The target was a Ribonucleases P/MRP subunit Pop8-like domain-containing protein from Metschnikowia.

Target sequence: MSGWHYLRIKITPDPILEQNNRPLYNNIDVDLLTWRSMLTHALGQLYGLLGEASHFDVLVKQTQKPAVEAVVRIQEADVHRFCTSLLNYSCCLSDYLGQEYPVSAYARVVDRLPFLGVVVDETLVRV

Starting nanobody, numbered sequentially: QVQLQESGGGLVQPGGSLRLSCAASGTSYILPRMGWYRQAPGKERELVASIYINGNTNYAESVEGRFTISRDNVKNTLYLQMNSLKPEDTAMYYCRDKFTDSWGQGTQVTVSS

In silico complex, binder last:
């Protein structure tokens, strides 16, 4: 192994979005570039320019909407910093997805793999 | 400390075209939300167009179909292609990074015969 860790990260919007506008919720699609921007911002908020310069790769994202999960790889030495940056990170989705999303969202690590595991979007694997 | 620098304004005849540019510096991440605003003399500053990192755009009704907002994510540069210009488009045009609430100094666009 090259010392990479693999993290599955989820964006969870305020529940009021799904409750009040389920079609809009079901259309969420966080693309790879948006993931890059959110995660770099989280690192920068806690660690400044050194955090913004952290090396990580967004490898894959969910392909079926709502597409709110992605897998990142980071070097083992940076895992603690990366996870710490997400602990209380939130954003407004209207900054990333459009004015029709005036809700907060939280990012969290939902799985952590010390090896290159199967990078699986559950909607793709069940077929 | 995002810094924004507009360029590309000038004097143009009705029906003409201009392309505004806005270079962003002072950050290493891709700005998620940027826009062009304008202010004519005696009027409030108004949104002209906005663009998100995912490519979603929004246009003021008065410019839709004539103006095109775009961005270069690698250069962190925002553009506004303005076609079929009208005297009513005469204003100071400002670039804004909504994420850090930063403004450029503005570039003047004047549409006159």
């Amino acid at each position: 192994m090259s010392g990479w860790h693999y993290l599955r990260i989820k964006i969870t919007p305020d529940p009021i979005l799904e409750q009040n506008n389920r079609p809009l919720y079901n259309n969420i699609d966080v693309d790879l570039l948006t993931w890059r921007s959110m995660l770099t911002h989280a690192l920068g908020q806690l660690y400044g320019l050194l955090g913004e310069a952290s090396h990580f790769d967004v490898l894959v994202k969910q392909t079926q909407k709502p597409a709110v999960e992605a897998v990142v790889r980071i070097q083992e030495a940076d895992v603690h910093r990366f996870c710490t940056s997400l602990l209380n990170y939130s954003c407004c989705l209207s900054d990333y997805l459009g004015q029709e999303y005036p809700v907060s969202a939280y990012a969290r690590v939902v799985d952590r793999l010390p090896f290159l595991g199967v990078v699986v979007d559950e909607t793709l694997v069940r077929v | 400390q995002v810094q924004l620098q507009e360029s590309g304004g000038g004097l143009v005849q009705p029906g003409g075209s201009l392309r505004l540019s806005c270079a962003a510096s002072g950050t290493s991440y891709i700005l998620p939300r940027m826009g062009w605003y304008r202010q004519a003399p005696g009027k409030e500053r108004e949104l002209v167009a906005s663009i998100y990192i995912n490519g979603n755009t929004n246009y003021a009704e008065s410019v839709e179909g004539r103006f095109t907002i775009s961005r270069d994510n690698v250069k962190n540069t925002l553009y506004l292609q303005m076609n079929s210009l009208k005297p009513e488009d005469t204003a100071m045009y400002y670039c804004r990074d909504k994420f850090t609430d930063s403004w450029g100094q503005g570039t003047q666009v004047t549409v006159s015969s």

All structures and outcomes were computed, not measured, with each effect judged from a predicted interface.

## Round 1: Y29K

The mutation Y29K replaced a CDR1 tyrosine that lay against the target's Thr40 and Glu52. The variant underperformed the starting design in silico by a wide margin and could not be placed reliably. Lysine might have paired with Glu52, but a broad ring apparently suited this helical surface better.

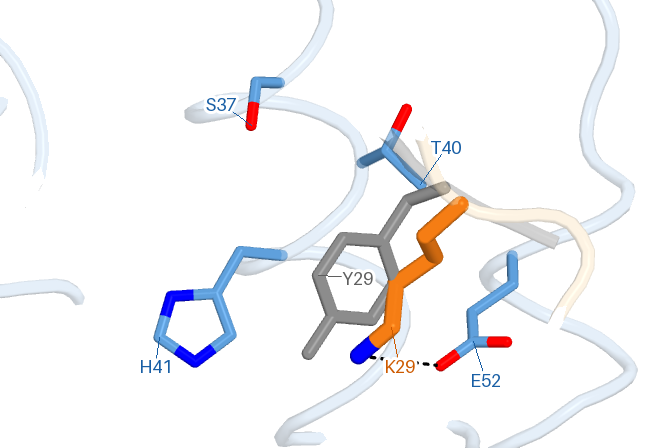
Y29K beside the target's Ser37, Thr40, His41 and Glu52, with the old side chain gray, the new one orange and target residues blue. These views use one predicted model apiece and draw its polar contacts as dashes; a bond that most other predictions lack is treated as absent in the text.

## Round 2: I30P

I30P altered a CDR1 residue whose backbone hydrogen-bonded to the target's Ser37. It performed about level in silico and was not kept. Proline preserved that bond and leaned against Leu33 and Ser37, while the binder's Ser28 lost its backbone bond to the target's Glu52. Gain and loss may have cancelled.

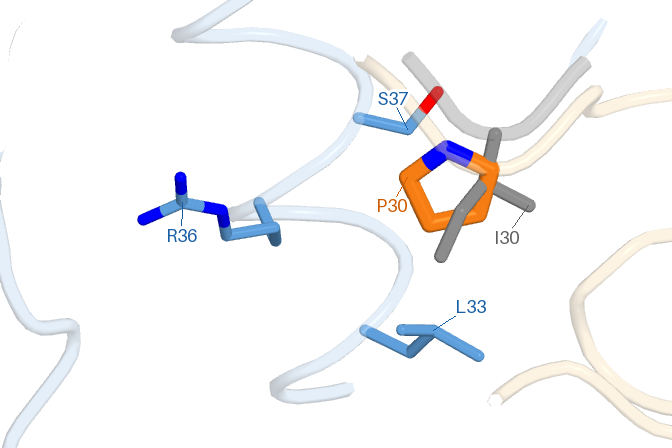
I30P near the target's Leu33, Arg36 and Ser37.

## Round 3: R33E

R33E reversed the charge of a CDR1 arginine that formed a salt bridge with the target's Asp95. It underperformed in silico, leaving the binding mode uncertain. Repulsion between neighboring carboxylates was a plausible cause.

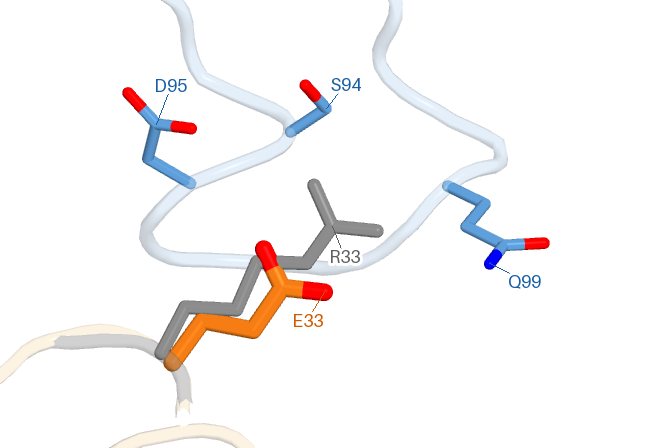
R33E with the target's Ser94, Asp95 and Gln99.

## Round 4: I30K

I30K exchanged the isoleucine, whose backbone bonded to the target's Ser37, for lysine. In silico, the variant underperformed. No dependable arrangement emerged, but a charge may have been unwelcome beside the target's nonpolar Leu33.

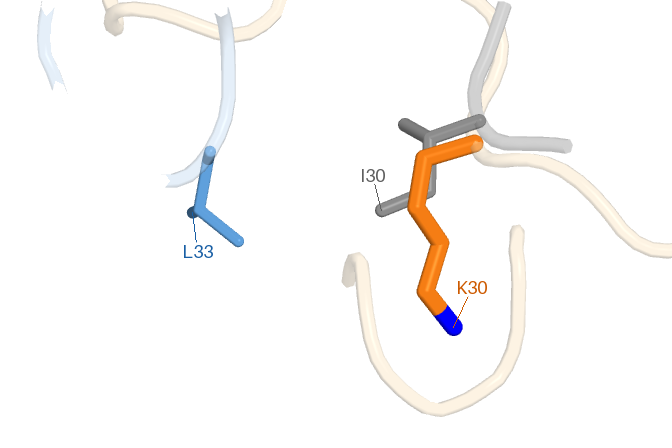
I30K next to the target's Leu33.

## Round 5: I53E

In CDR2, I53E replaced an isoleucine resting on the target's Leu33 and Thr34. It underperformed severely in silico, and its position on the target was unresolved. A carboxylate there would probably have shed water without finding a compensating partner.

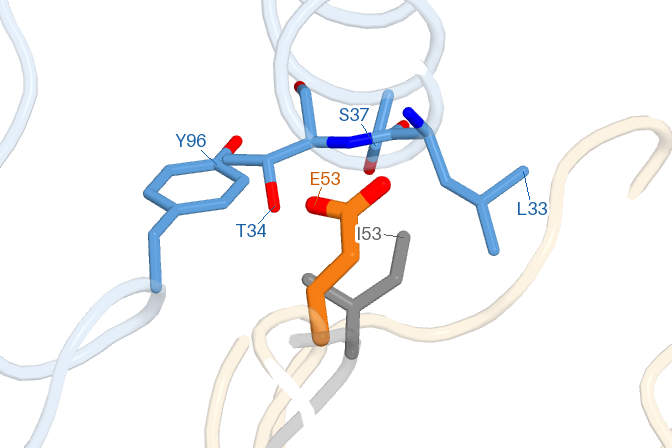
I53E laid onto the earlier design's pose, with the target's Leu33, Thr34, Ser37 and Tyr96.

## Round 6: P32I and R33K

P32I replaced a CDR1 proline touching the target's Tyr96, and R33K shortened the salt-bridge partner of Asp95. Together they underperformed badly in silico, with no trustworthy complex. Lysine retained the charge, suggesting a problem of shape or loop conformation, though neither mutation was isolated.

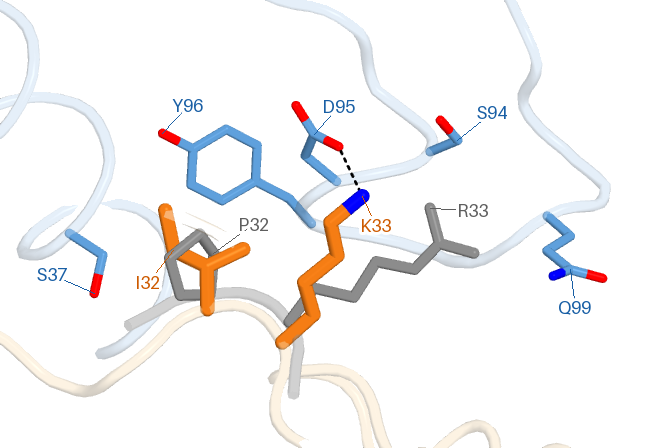
P32I and R33K with the target's Ser37, Ser94, Asp95, Tyr96 and Gln99.

## Round 7: Y52R and N54Y

Y52R removed a CDR2 tyrosine that covered the target's Asp95 through Gly98 and hydrogen-bonded to the backbone of Ser94 and Gln99. N54Y enlarged a residue that only grazed Asp31, Thr34, Tyr96 and Leu97. The pair greatly underperformed in silico and gave no credible placement. Losing one ring or crowding in another could each have been responsible.

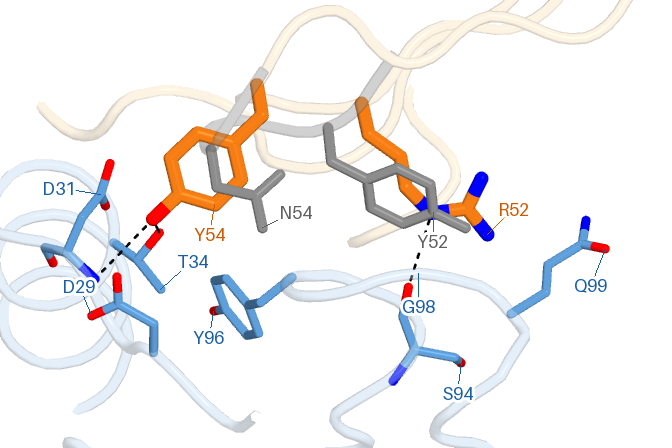
Y52R and N54Y among target residues including Asp31, Thr34, Ser94, Tyr96 and Gln99.

## Round 8: S28Y

S28Y changed a CDR1 serine that hydrogen-bonded to the target's Glu52 through both side chain and backbone. It outperformed the start in silico by a large margin and became the working design. Tyrosine kept the backbone bond and spread over Leu49, Glu52 and Ala53. Covering this largely nonpolar helical patch probably more than repaid the lost side-chain bond.

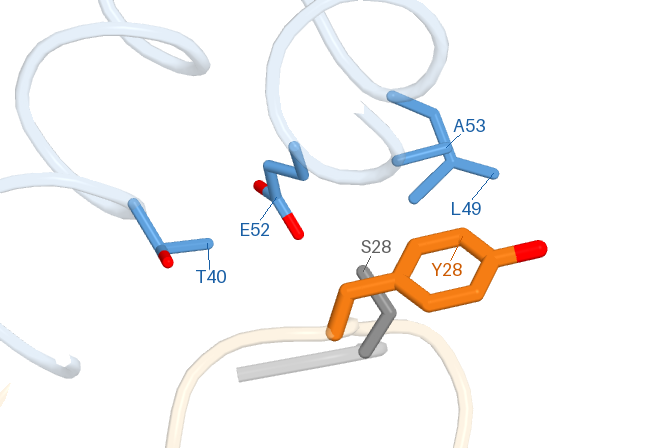
S28Y with the target's Thr40, Leu49, Glu52 and Ala53.

## Round 9: T100G

T100G removed the side chain of a CDR3 threonine that had no consistent contact with the target. The variant outperformed the working design in silico and replaced it. Glycine made no lasting contact either, so the contacts did not explain the gain. Extra backbone freedom may have helped the binder's neighboring Phe99 settle.

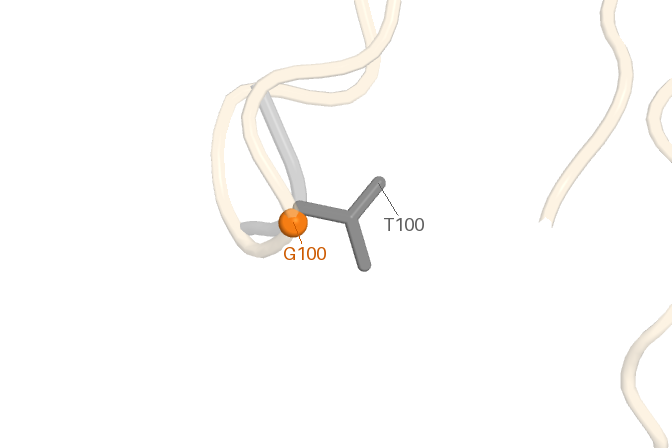
T100G, with no target residue close enough to be drawn.

## Round 10: I30K

I30K was tried again, now alongside Tyr28 and Gly100, at the residue whose backbone bonded to the target's Ser37. This time it underperformed heavily in silico. The bond survived, but the binder's Tyr29 lost a contact it had acquired with the target's His41, and Arg33 no longer nestled against Asp95. Lysine seemed to disturb the seating of the surrounding loop.

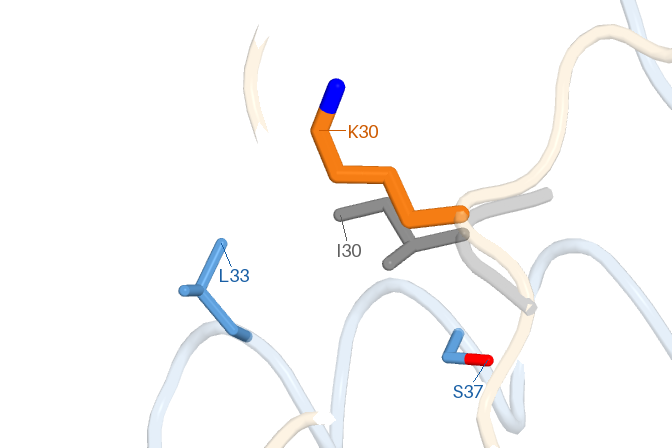
I30K beside the target's Leu33 and Ser37.

## Round 11: Y52F

Y52F deleted the hydroxyl from the binder's Tyr52, which now bonded to the backbone of the target's Ser94 and lay against Asp95, Tyr96 and Gly98. Without it, the design underperformed in silico. Phenylalanine kept the ring contacts but lost the hydrogen bond, implying that the hydroxyl made its own contribution to predicted binding.

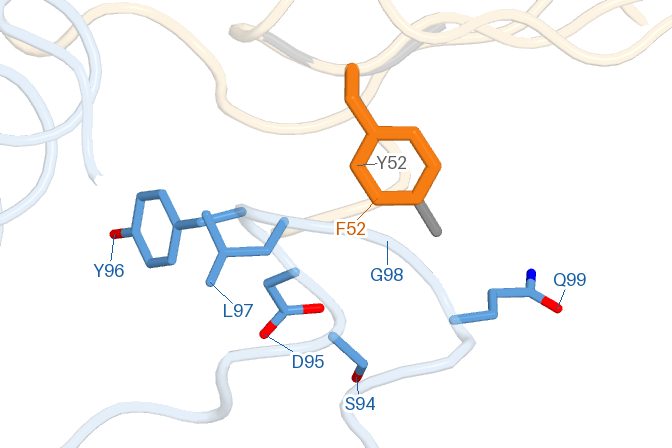
Y52F along the target's Ser94 through Gln99.

## Round 12: Y28H and R33F

Y28H shrank the ring covering the target's Leu49, Glu52 and Ala53, while R33F removed the salt bridge to Asp95. The combination underperformed sharply in silico. Histidine retained the Glu52 and Ala53 contacts but missed Leu49, and phenylalanine only brushed Asp95. Reduced nonpolar coverage may have mattered, but the two effects were inseparable.

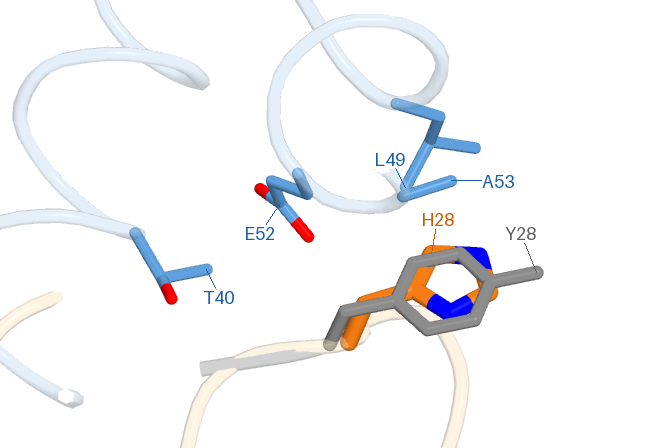
Y28H with the target's Thr40, Leu49, Glu52 and Ala53.

## Round 13: Y29F and R33G

Y29F took the hydroxyl from the ring touching the target's Thr40, His41 and Glu52, and R33G removed the side chain paired with Asp95. In silico, this variant greatly underperformed. Phe29 traded Glu52 for Ser37, Gly33 scarcely reached Asp95, and the binder's Tyr52 lost its bond to Ser94. Either mutation could have shifted the interface.

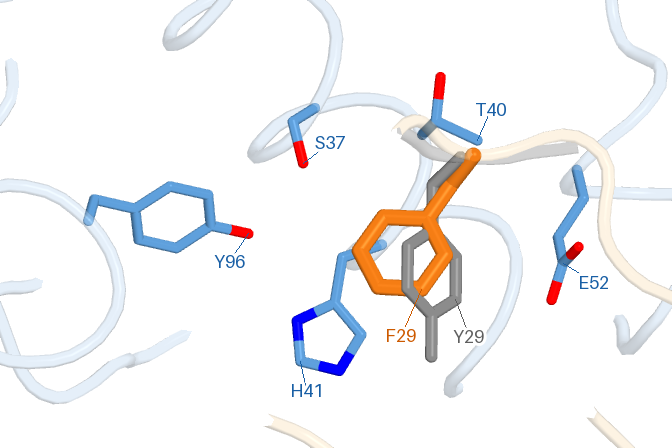
Y29F with the target's Ser37, Thr40, His41, Glu52 and Tyr96.

## Round 14: P32Y

P32Y put a large ring in place of the proline touching the target's Tyr96. It underperformed in silico by a wide margin, and no reliable complex was predicted. As with the earlier variant containing P32I, added bulk or lost proline rigidity may have spoiled a close fit.

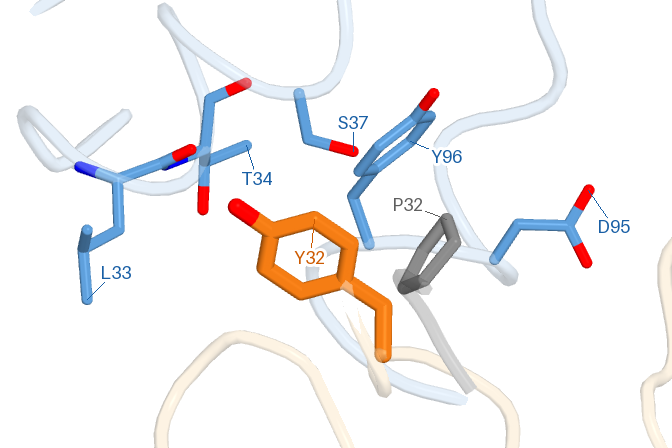
P32Y laid onto the earlier design's pose, with the target's Leu33, Thr34, Ser37, Asp95 and Tyr96.

## Round 15: F99H

F99H made a polar ring of the CDR3 phenylalanine lying against the target's His41, Asp95 and Tyr96. The mutation underperformed in silico. Histidine hydrogen-bonded to His41 and Asp95 but left Tyr96. The binder's Tyr29 also moved from Glu52 toward Ser37, and Tyr52 lost its Ser94 bond. The new polar contacts apparently failed to offset the disrupted fit.

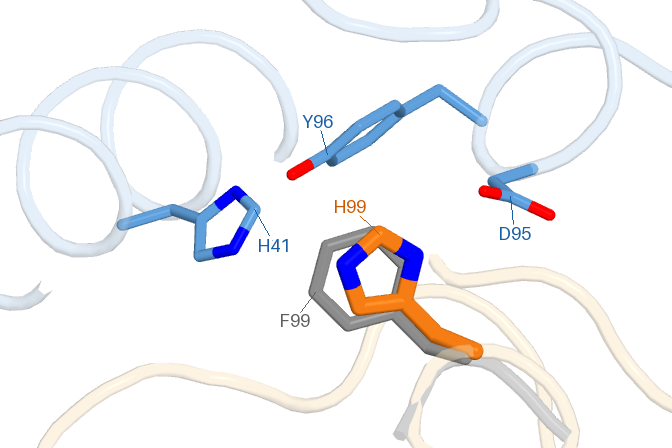
F99H with the target's His41, Asp95 and Tyr96.

## Round 16: R33H and N56Q

R33H replaced the arginine paired with the target's Asp95, and N56Q lengthened a CDR2 residue that by now only skimmed Leu97. The pair outperformed the working design in silico and was carried forward. His33 had little contact with Asp95, whereas Gln56 hydrogen-bonded to the Leu97 backbone. Glutamine's reach may have helped, although neither mutation was tested alone. The salt bridge was evidently dispensable in this combination.

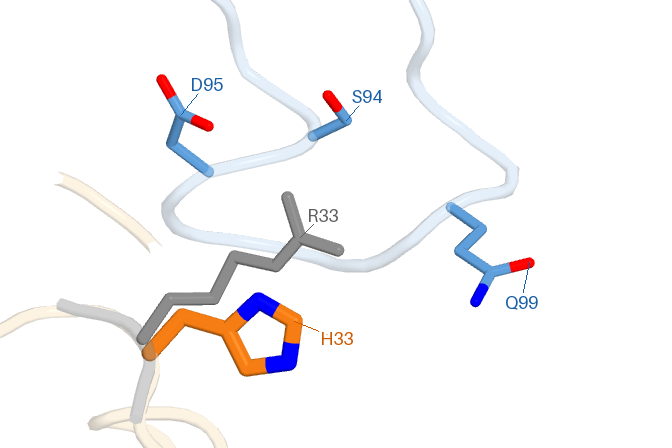
R33H near the target's Ser94, Asp95 and Gln99.

## The final design

The best design carried S28Y, R33H, N56Q and T100G. It far outperformed the start in silico, with a confidently predicted interface.

Final sequence: QVQLQESGGGLVQPGGSLRLSCAASGTYYILPHMGWYRQAPGKERELVASIYINGQTNYAESVEGRFTISRDNVKNTLYLQMNSLKPEDTAMYYCRDKFGDSWGQGTQVTVSS

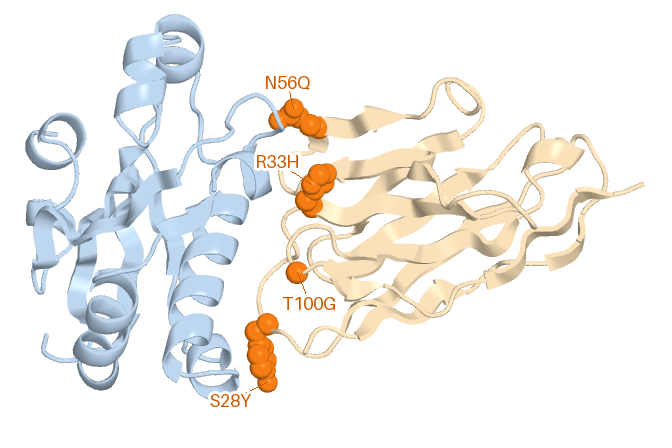
The final complex, with the target pale blue, the binder pale orange and side chains differing from the start as orange spheres.

## What the target favored

Along the target's helices, the predictions favored broad rings: the binder's Tyr28 over Leu49, Glu52 and Ala53, and Tyr29 against Thr40, His41 and Glu52. Binder position 30 bonded to Ser37 through its backbone and accepted isoleucine or proline, while nonpolar Ile53 suited Leu33 and Thr34. The binder's Thr27 added a hydrogen bond to Glu52, and framework Asn73 touched Leu33.

Around the target's Tyr96, the predictions favored compact Pro32, hydrophobic Phe99 and Tyr52, whose hydroxyl reached the Ser94 backbone. Gln56, bonding to the Leu97 backbone, was favored together with His33, and glycine was preferred to threonine at binder position 100.

The binder changes to avoid, by these predictions, were lysine at 29 or 30, glutamate at 33 or 53, a bulky ring at 32, loss of the hydroxyl at 52 and histidine at 99. Close-fitting rings and hydrogen bonds involving the backbone appeared to count for more than charge pairing.